A binder for this site must cover a greasy patch while accommodating the charged side chains and exposed backbone groups around it. The target, a DUF4388 domain-containing protein from unclassified Bdellovibrionales, presents phenylalanine, leucine and isoleucine along a helix, with a strand and loops alongside.

Target sequence, possibly one domain of the protein: MLFEILNKHYQYHFSGAVNIIQLNGQNIGTIFLKNGRIIHSKTNNYANEQALIYLIYLVFHEPKNYKIMSEAGDHFFLATETIGDLKSILKKFKKFHDEILQIKKLGYNFFSNYQLSPDQTTSRNTLSTIDFQVLSEIIERKNVSRLLYENQLAETDLFFSIQNLMDKGIIKQQEEA

Starting minibinder, 74 residues: MSILERLIRIAEERFPGEDPYDVEELARVFLRIVERNGYDYSDEELERVFEIFLLVPERYYGGDYEKFLERFER

Co-folded model of the target and the binder:
């Protein structure tokens, strides 16, 4: 769907913007093209490759919830280089998608309570800024649902961060009463 | 040596040269959070968990532990 549109734009050397719009009319992200090549993409939380993969993910999982609207134009000032070829983006998307599916098989961890684990095997050099933001939220509130419903972090970032923190033994999930 | 004194020493080593009052407060805030949340840690576990806890003021707040304390004292 979005892949087909981007591939068509590549074949016909489209220049302009591809907007991804929720049914309520909100633009959640834009992919910018020059002569059929992707030169920039953005969302509220991401830019360039990250934004592109995230938009592809959203449209792939819920295609009926989004409208894709292409608008011809000239956006040369956004970037001087392409993000990459579409084939490499599809490979990265496949990996991203498979990782999210594995996390979802573990259940919904956003509403569970967590605590700091004394059994850590962590290297501090392997934690991201997102991981520290999630830790801060867990310390304050024991769960991460606020980060999600306040749009502070994308659902996918929360999935990866919880998995990383759990895998490294930095946090553990509290059992339900 | 009390668990509070042991935690203060950990924080002093992590944030050398900082205001002793603020460093002590990090340990006190941590212990209040542990009590408030009902966590059951041994003293050795508290030390290990405190090392993780300190990553937040250090890395997420960029060493601005005063801003961290303002958020977590309530």
């Amino acid at each position: 769907m979005l892949f087909e549109i981007l591939n068509k734009h590549y074949q016909y050397h489209f220049s302009g913007a591809v907007n991804i719009i929720q049914l309520n009319g909100q633009n959640i992200g834009t992919i910018f093209l020059k002569n059929g090549r992707i030169i920039h993409s953005k969302t509220n939380n991401y830019a360039n490759e990250q934004a592109l993969i995230y938009l592809i993910y959203l449209v792939f999982h819920e295609p009926k919830n989004y409208k894709i609207m292409s608008e011809a134009g000239d956006h040369f000032f956004l970037a001087t280089e392409t993000i990459g070829d579409l084939k490499s983006i599809l490979k990265k998307f496949k990996k991203f998608h498979d990782e999210i599916l594995q996390i979802k098989k573990l259940g919904y961890n956003f509403f569970s309570n967590y605590q700091l684990s004394p059994d850590q095997t962590t290297s501090r050099n392997t934690l991201s800024t997102i991981d520290f933001q999630v830790l801060s939220e867990i310390i304050e509130r024991k769960n991460v649902s606020r980060l999600l419903y306040e749009n502070q972090l994308a659902e996918t970032d929360l999935f990866f961060s919880i998995q990383n923190l759990m895998d490294k033994g930095i946090i553990k999930q509290q059992e339900e009463a | 040596m009390s668990i509070l004194e042991r935690l203060i020493r950990i924080a002093e080593e992590r944030f050398p040269g900082e205001d002793p009052y603020d460093v002590e407060e990090l340990a006190r805030v941590f212990l209040r959070i542990v009590e408030r949340n009902g966590y059951d840690y041994s003293d050795e576990e508290l030390e290990r968990v405190f090392e993780i806890f300190l990553l937040v003021p250090e890395r997420y707040y960029g060493g601005d532990y005063e801003k961290f304390l303002e958020r977590f004292e309530r």

All structures and binding effects here come from computation, and only experiments could confirm them.

Substitutions are always in the binder, and residues numbered above 100 belong to the target. Initially, the binder's third helix lays V49, I52, F53, L55, V56 and Y60 across a surface that includes target L116, F132, L135 and I139. The binder's loop residues Y39 and Y41 meet the strand around Q115, while R71 and F72 in its fourth helix reach E140. Each trial starts from the best design so far and is compared with it, and only improvements carry forward.

## Trial 1: positions 37 and 56

Changing N to E at position 37 and V to M at position 56 gives a poorer predicted binder. E37, in the second helix, adds a salt bridge to target K142. M56 reaches F132 but gives up valine's contact with I139. The longer side chain may fit the hydrophobic patch less well, although the effects of the two substitutions cannot be separated.

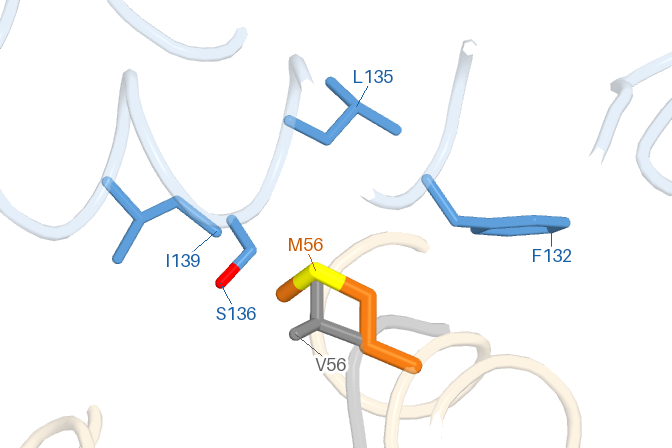
V to M at position 56, with the old side chain gray, the new one orange, and target F132, L135, S136 and I139 blue. In every panel, a dashed line is a polar contact in that particular model; a bond that most other predictions lack is treated as absent in the text.

## Trial 2: positions 48 and 71

With R to Q at position 48 and R to Y at position 71, the predicted effect is strongly negative. R48 had hydrogen-bonded to the backbone of target P118, and R71 had formed salt bridges with E137 and E140. Neutral tyrosine cannot replace that charge pairing, which may contribute, but the variant cannot be placed reliably on the target.

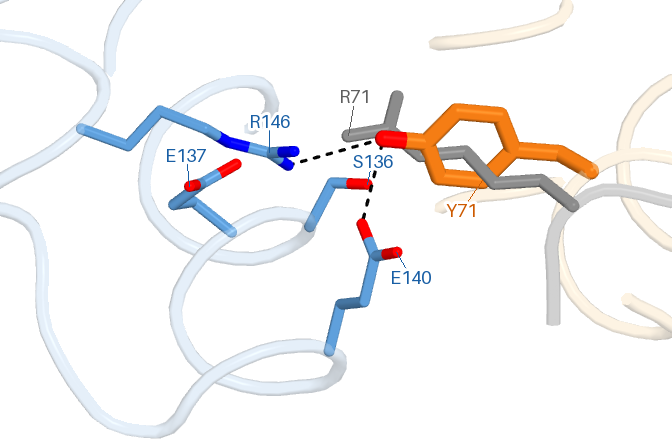
R to Y at position 71, with target S136, E137, E140 and R146.

## Trial 3: positions 14 and 41

The variant with R to K at position 14 and Y to F at position 41 is expected to be a weaker binder. In the first helix, K14 avoids arginine's close approach to the like-charged target R124. F41 still touches P118, but without a hydroxyl it loses the hydrogen bonds to Q115 and the L116 backbone. That loss plausibly outweighs any relief from repulsion.

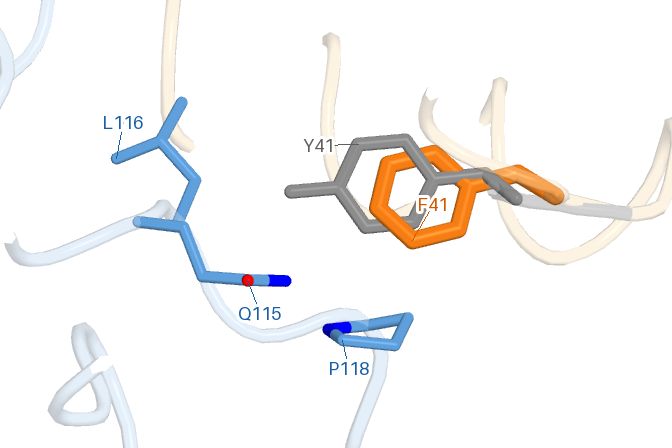
Y to F at position 41, beside target Q115, L116 and P118.

## Trial 4: positions 8 and 37

Substituting I to V at position 8 and N to K at position 37 yields a better predicted binder, and both carry forward. Position 8 has no consistent target contact before or after. K37 stays against target K142 and adds hydrogen bonds to the backbone of I138 and I139. Lysine's reach toward these carbonyls is a likely explanation, though V8 could act within the binder.

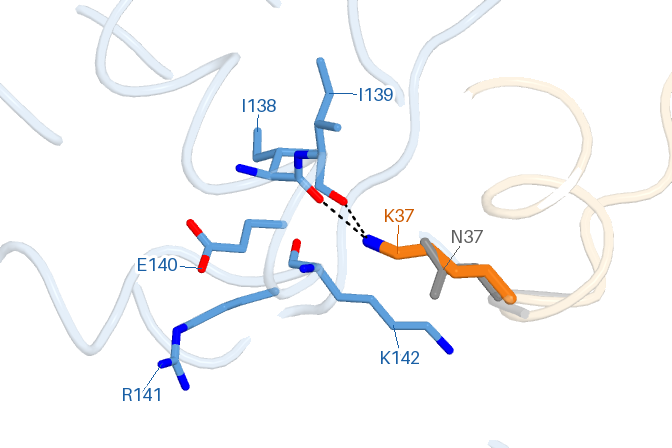
N to K at position 37, with target I138, I139, E140, R141 and K142.

## Trial 5: positions 33 and 59

I to F at position 33 with R to I at position 59 makes a far poorer predicted binder. I33 only grazed target I139, whereas F33 rests against both L116 and I139. Position 59 keeps its F132 contact, but binder E51 loses its salt bridge to R124. These contacts do not readily explain so large a setback; the added ring might crowd the binder's own core.

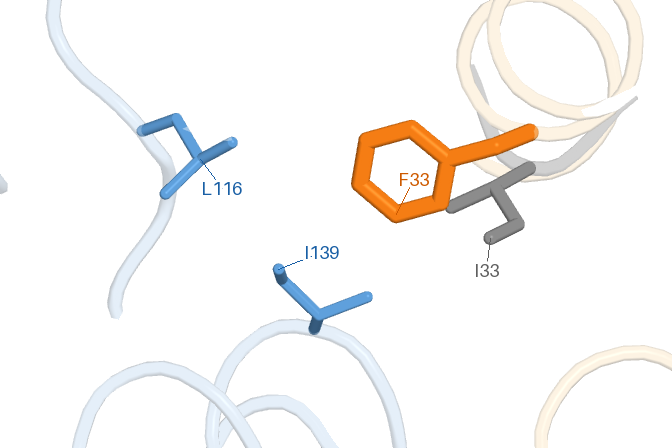
I to F at position 33, near target L116 and I139.

## Trial 6: positions 56 and 59

The predicted effect of V to L at position 56 and R to K at position 59 is strongly negative. K59 still meets target F132. L56 trades L135 for F132, and binder I52 also loses L135. As with methionine, a longer side chain at position 56 shifts the packing, suggesting that compact valine suits this spot.

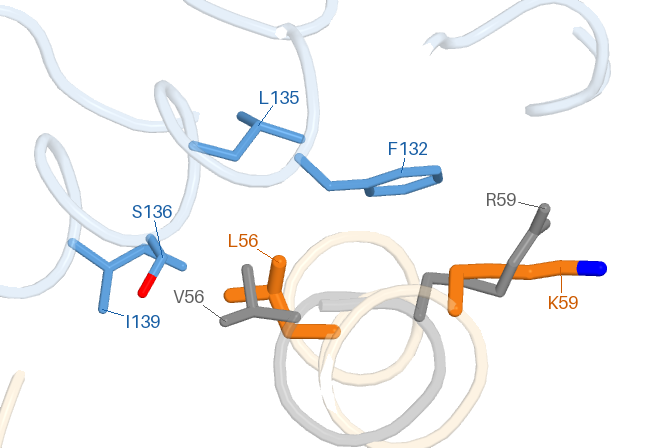
V to L at position 56 and R to K at position 59, with target F132, L135, S136 and I139.

## Trial 7: positions 39 and 59

With Y to W at position 39 and R to Q at position 59, the design is expected to be a stronger binder and becomes the best design so far. Y39 leaned on target Q115. The larger W39 also covers L116, I138 and I139 and hydrogen-bonds to Q174, while Q59 retains the F132 contact. Tryptophan's bridging of strand and helix probably drives the gain. The salt bridge from binder E51 to R124 disappears here too, so it seems dispensable.

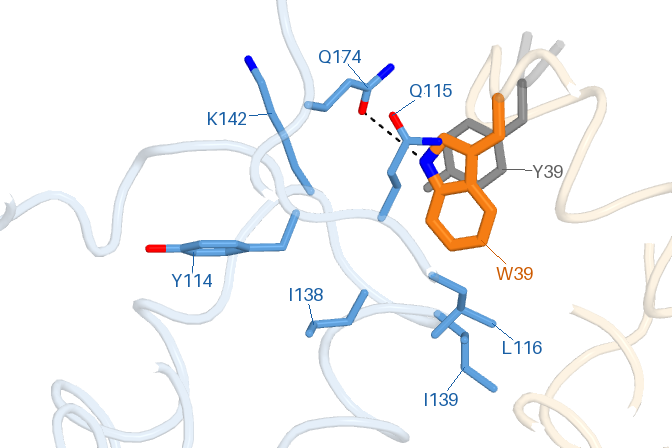
Y to W at position 39, among target Y114, Q115, L116, I138, I139, K142 and Q174.

## Trial 8: positions 60 and 61

Changing Y to F at both positions 60 and 61 produces a much poorer predicted binder. Y60 had lain against target F132, Q133 and S136, while Y61 only brushed S136. No dependable binding arrangement emerges for the variant. Only hydroxyls are removed, so one or both may matter at this partly polar edge or within the binder.

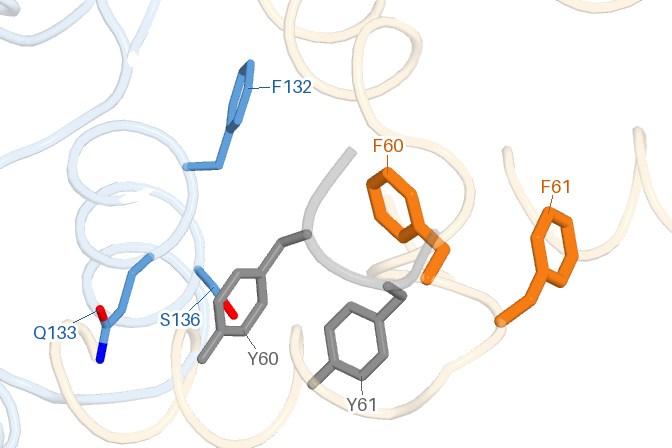
Y to F at positions 60 and 61, overlaid on the earlier design's pose, with target F132, Q133 and S136.

## Trial 9: positions 37 and 39

For K to Y at position 37 and W to F at position 39, the predicted effect is negative. K37, by now hydrogen-bonded to the backbone of target I138 and R141, gives way to a tyrosine that bonds to the E140 backbone and touches K142. F39 meets Q115, K142 and Q174 but misses L116, I138 and I139. The smaller ring's reduced hydrophobic coverage may be the main cost.

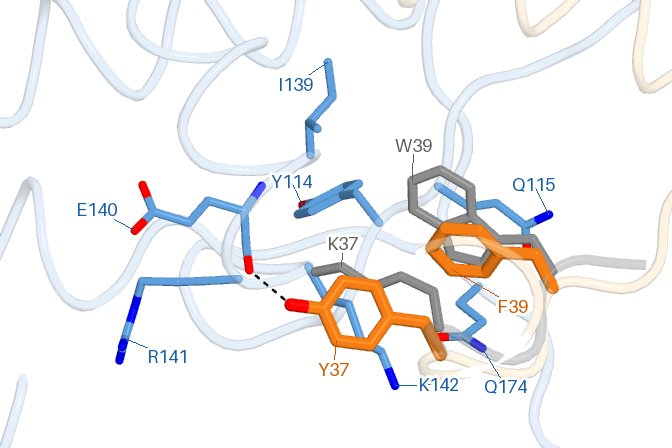
K to Y at position 37 and W to F at position 39, with target Y114, Q115, I139, E140, R141, K142 and Q174.

## Trial 10: positions 55 and 71

Combining L to I at position 55 with R to Y at position 71 is expected to give a much weaker binder. L55 had contacted target F132, and R71 had paired with E140. The new contacts are uncertain because the variant's placement is unreliable. Lost charge pairing is again a suspect, as is isoleucine's branching close to the helix backbone.

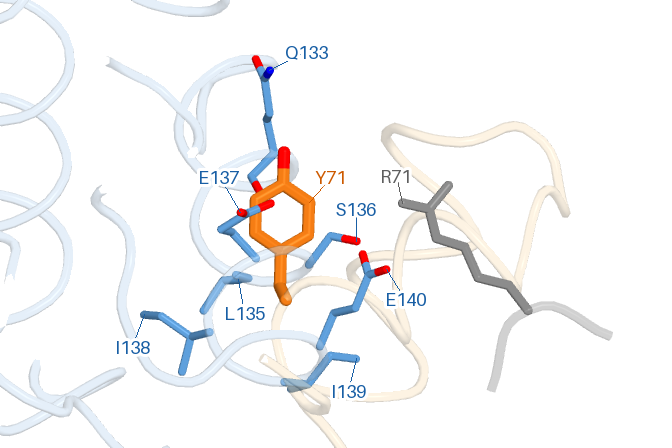
R to Y at position 71, superimposed on the earlier pose, with target Q133, L135, S136, E137, I138, I139 and E140.

## Trial 11: positions 55 and 68

L to M at position 55 and F to L at position 68 make a far poorer predicted binder. M55 keeps target F132 and adds L127. In the fourth helix, however, L68 loses the contact that phenylalanine made with I139, and binder Y60 loses S136. Extra reach at the edge apparently fails to offset thinner packing around I139.

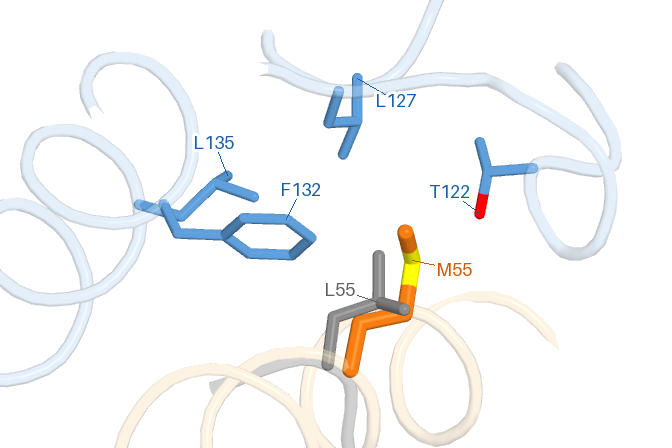
L to M at position 55, with target T122, L127, F132 and L135.

## Trial 12: positions 41 and 48

The substitutions Y to W at position 41 and R to A at position 48 have a large negative predicted effect. The original residues hydrogen-bonded to target Q115 and the backbone of L116 and P118. Alanine's side chain cannot donate such a bond, and tryptophan holds its donor in a different place from tyrosine. This may explain the result, but there is no trustworthy complex to inspect.

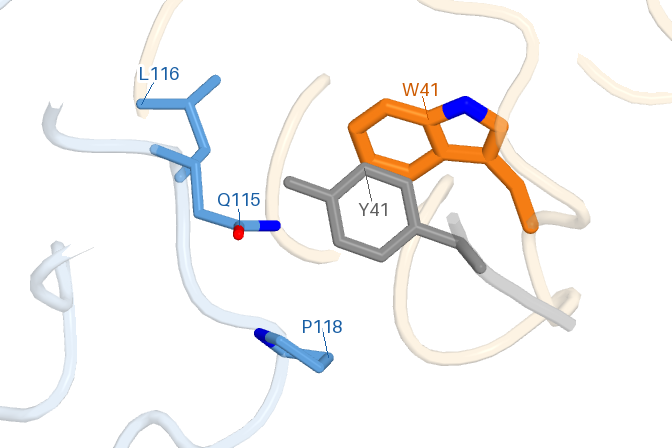
Y to W at position 41, laid onto the earlier pose, beside target Q115, L116 and P118.

## Trial 13: positions 48 and 53

With R to E at position 48 and F to L at position 53, a much weaker binder is expected. R48 had bonded to the backbone of target P118, and F53 had covered I139. How the variant sits is unresolved, but glutamate cannot donate to a backbone carbonyl, and leucine may leave a gap beside I139.

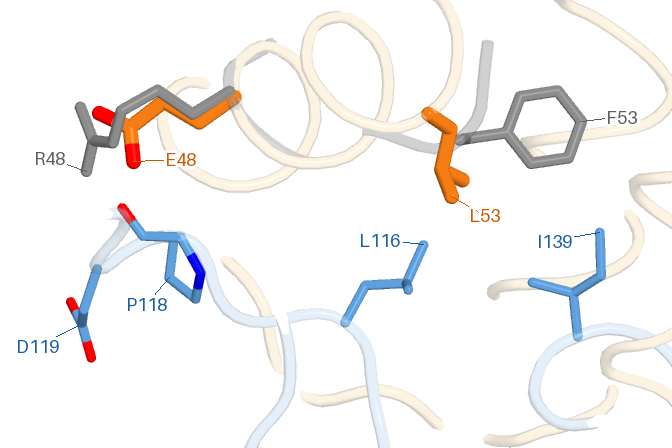
R to E at position 48 and F to L at position 53, overlaid on the earlier pose, with target L116, P118, D119 and I139.

## Trial 14: positions 33 and 72

Pairing I to F at position 33 with F to H at position 72 gives a far poorer predicted binder. I33 had skimmed target I139, and F72 had rested on I139 and E140. The model offers no convincing placement. Polar histidine may cover I139 poorly, although F33 also appeared in an earlier large setback and could share responsibility.

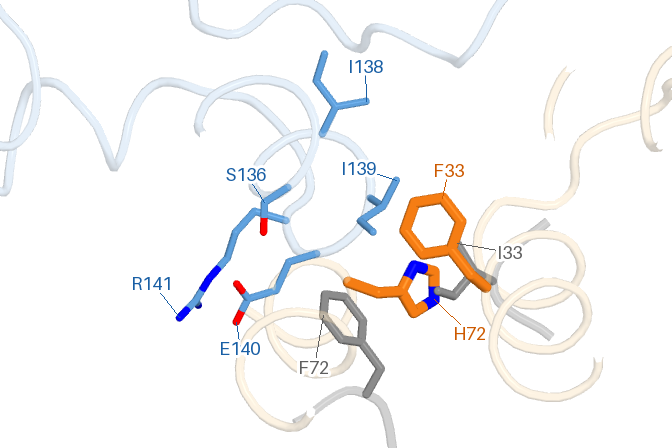
F to H at position 72 and I to F at position 33, superimposed on the earlier pose, with target S136, I138, I139, E140 and R141.

## Trial 15: positions 56 and 60

For V to I at position 56 and Y to N at position 60, the predicted effect is sharply negative. Together, V56 and Y60 had covered the target helix from F132 to I139. The variant's contacts cannot be assigned with confidence. Asparagine removes a broad aromatic surface, and isoleucine enlarges a side chain that may already fit snugly, so either could hurt.

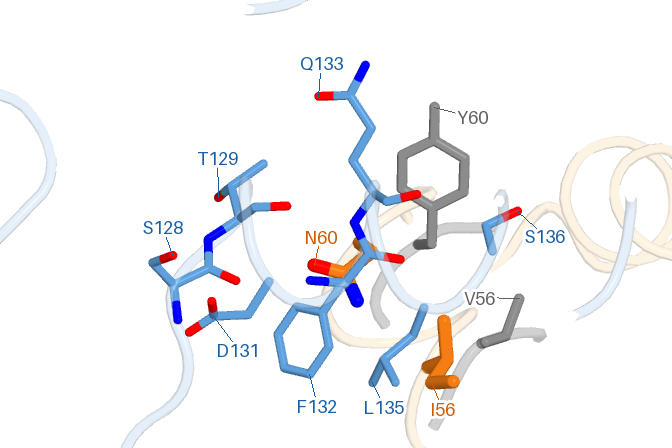
Y to N at position 60 and V to I at position 56, laid onto the earlier pose, with target S128, T129, D131, F132, Q133, L135 and S136.

## Trial 16: positions 55 and 71

A design carrying L to Y at position 55 and R to L at position 71 is expected to be a far weaker binder. Leucine cannot reproduce R71's salt bridge to target E140, and tyrosine may be too bulky where L55 met F132. Both explanations are tentative, since the binding geometry is undetermined.

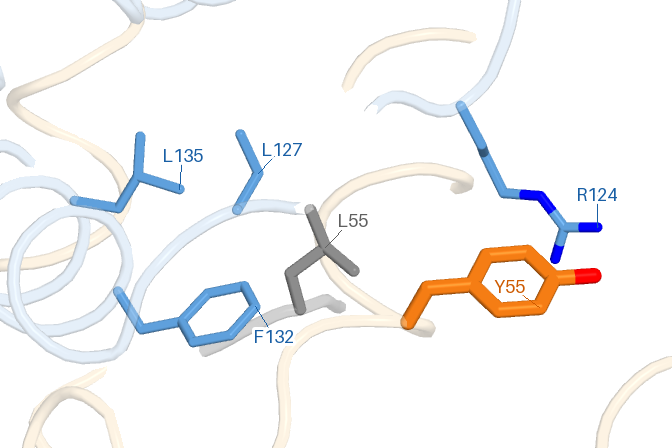
L to Y at position 55, overlaid on the earlier pose, with target R124, L127, F132 and L135.

## Trial 17: positions 37 and 59

K to F at position 37 and Q to F at position 59 have a positive predicted effect, and both are kept. F37 gives up lysine's hydrogen bonds but lies along target I139, E140, R141 and K142, while its own backbone bonds to Q174. F59 brings an aromatic ring to the existing F132 contact.

Elsewhere, binder Y41, R48 and V49 gain contacts with K172, Q120 and S117, respectively, while W39 loses I138. Broader packing probably helps, since even charged residues offer carbon-rich stems to a ring, but neither substitution is tested alone.

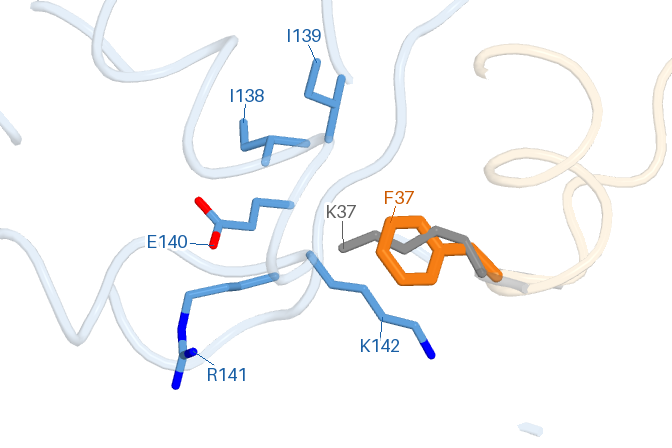
K to F at position 37, with target I138, I139, E140, R141 and K142.

## Trial 18: positions 41 and 71

Changing Y to R at position 41 and R to K at position 71 leaves a much poorer predicted binder. R41 preserves the hydrogen bonds to target Q115 and L116, and K71 still pairs with E140. However, R41 puts a positive charge beside K172, where tyrosine had packed, and the backbone of binder R48 loses its bond to Q120. Repulsion and the missing ring may matter even when the main polar contacts survive.

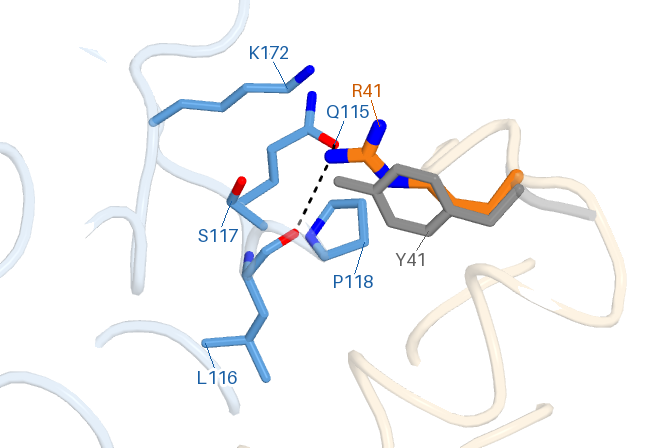
Y to R at position 41, with target Q115, L116, S117, P118 and K172.

## The resulting design

The best design overall comes from trial 17 and is a far better predicted binder than the start. It carries I to V at position 8, N to F at position 37, Y to W at position 39 and R to F at position 59.

Final sequence: MSILERLVRIAEERFPGEDPYDVEELARVFLRIVERFGWDYSDEELERVFEIFLLVPEFYYGGDYEKFLERFER

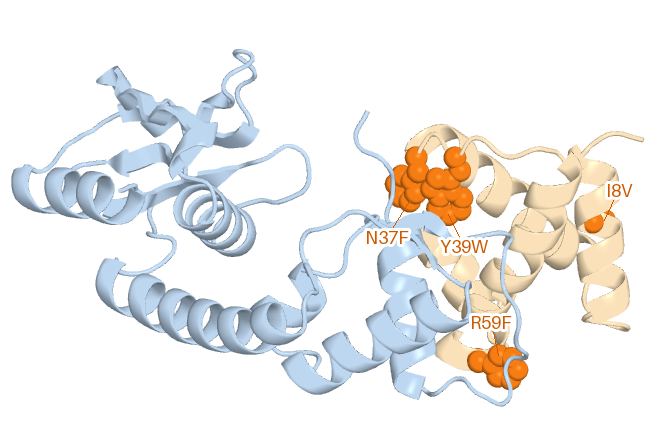
The whole final complex, with the target pale blue, the binder pale orange and side chains that differ from the start as orange spheres.

## What this target wants

The predictions favor a closely fitted hydrophobic center. Binder V49 and I52 cover target L116, compact V56 sits against L135, S136 and I139, and F53, F68 and F72 surround I139. L55, F59 and Y60 gather around target F132. Large aromatic side chains are favored at binder positions 37 and 39, with phenylalanine along the end of the target helix and tryptophan against the strand.

Around that center, the predictions favor keeping the binder's polar anchors: Y41 for target Q115 and the L116 backbone, R48 for the P118 backbone, and R71 for E140.

Designs fare worse in the predictions when they enlarge position 33 or 56, replace L55 or a polar anchor, shrink W39, remove the hydroxyls at 60 and 61, or put smaller or more polar residues at 53, 60, 68 or 72. Positive charge beside target K172 also looks best avoided. Because every trial changes two residues together, these preferences for individual positions remain inferences.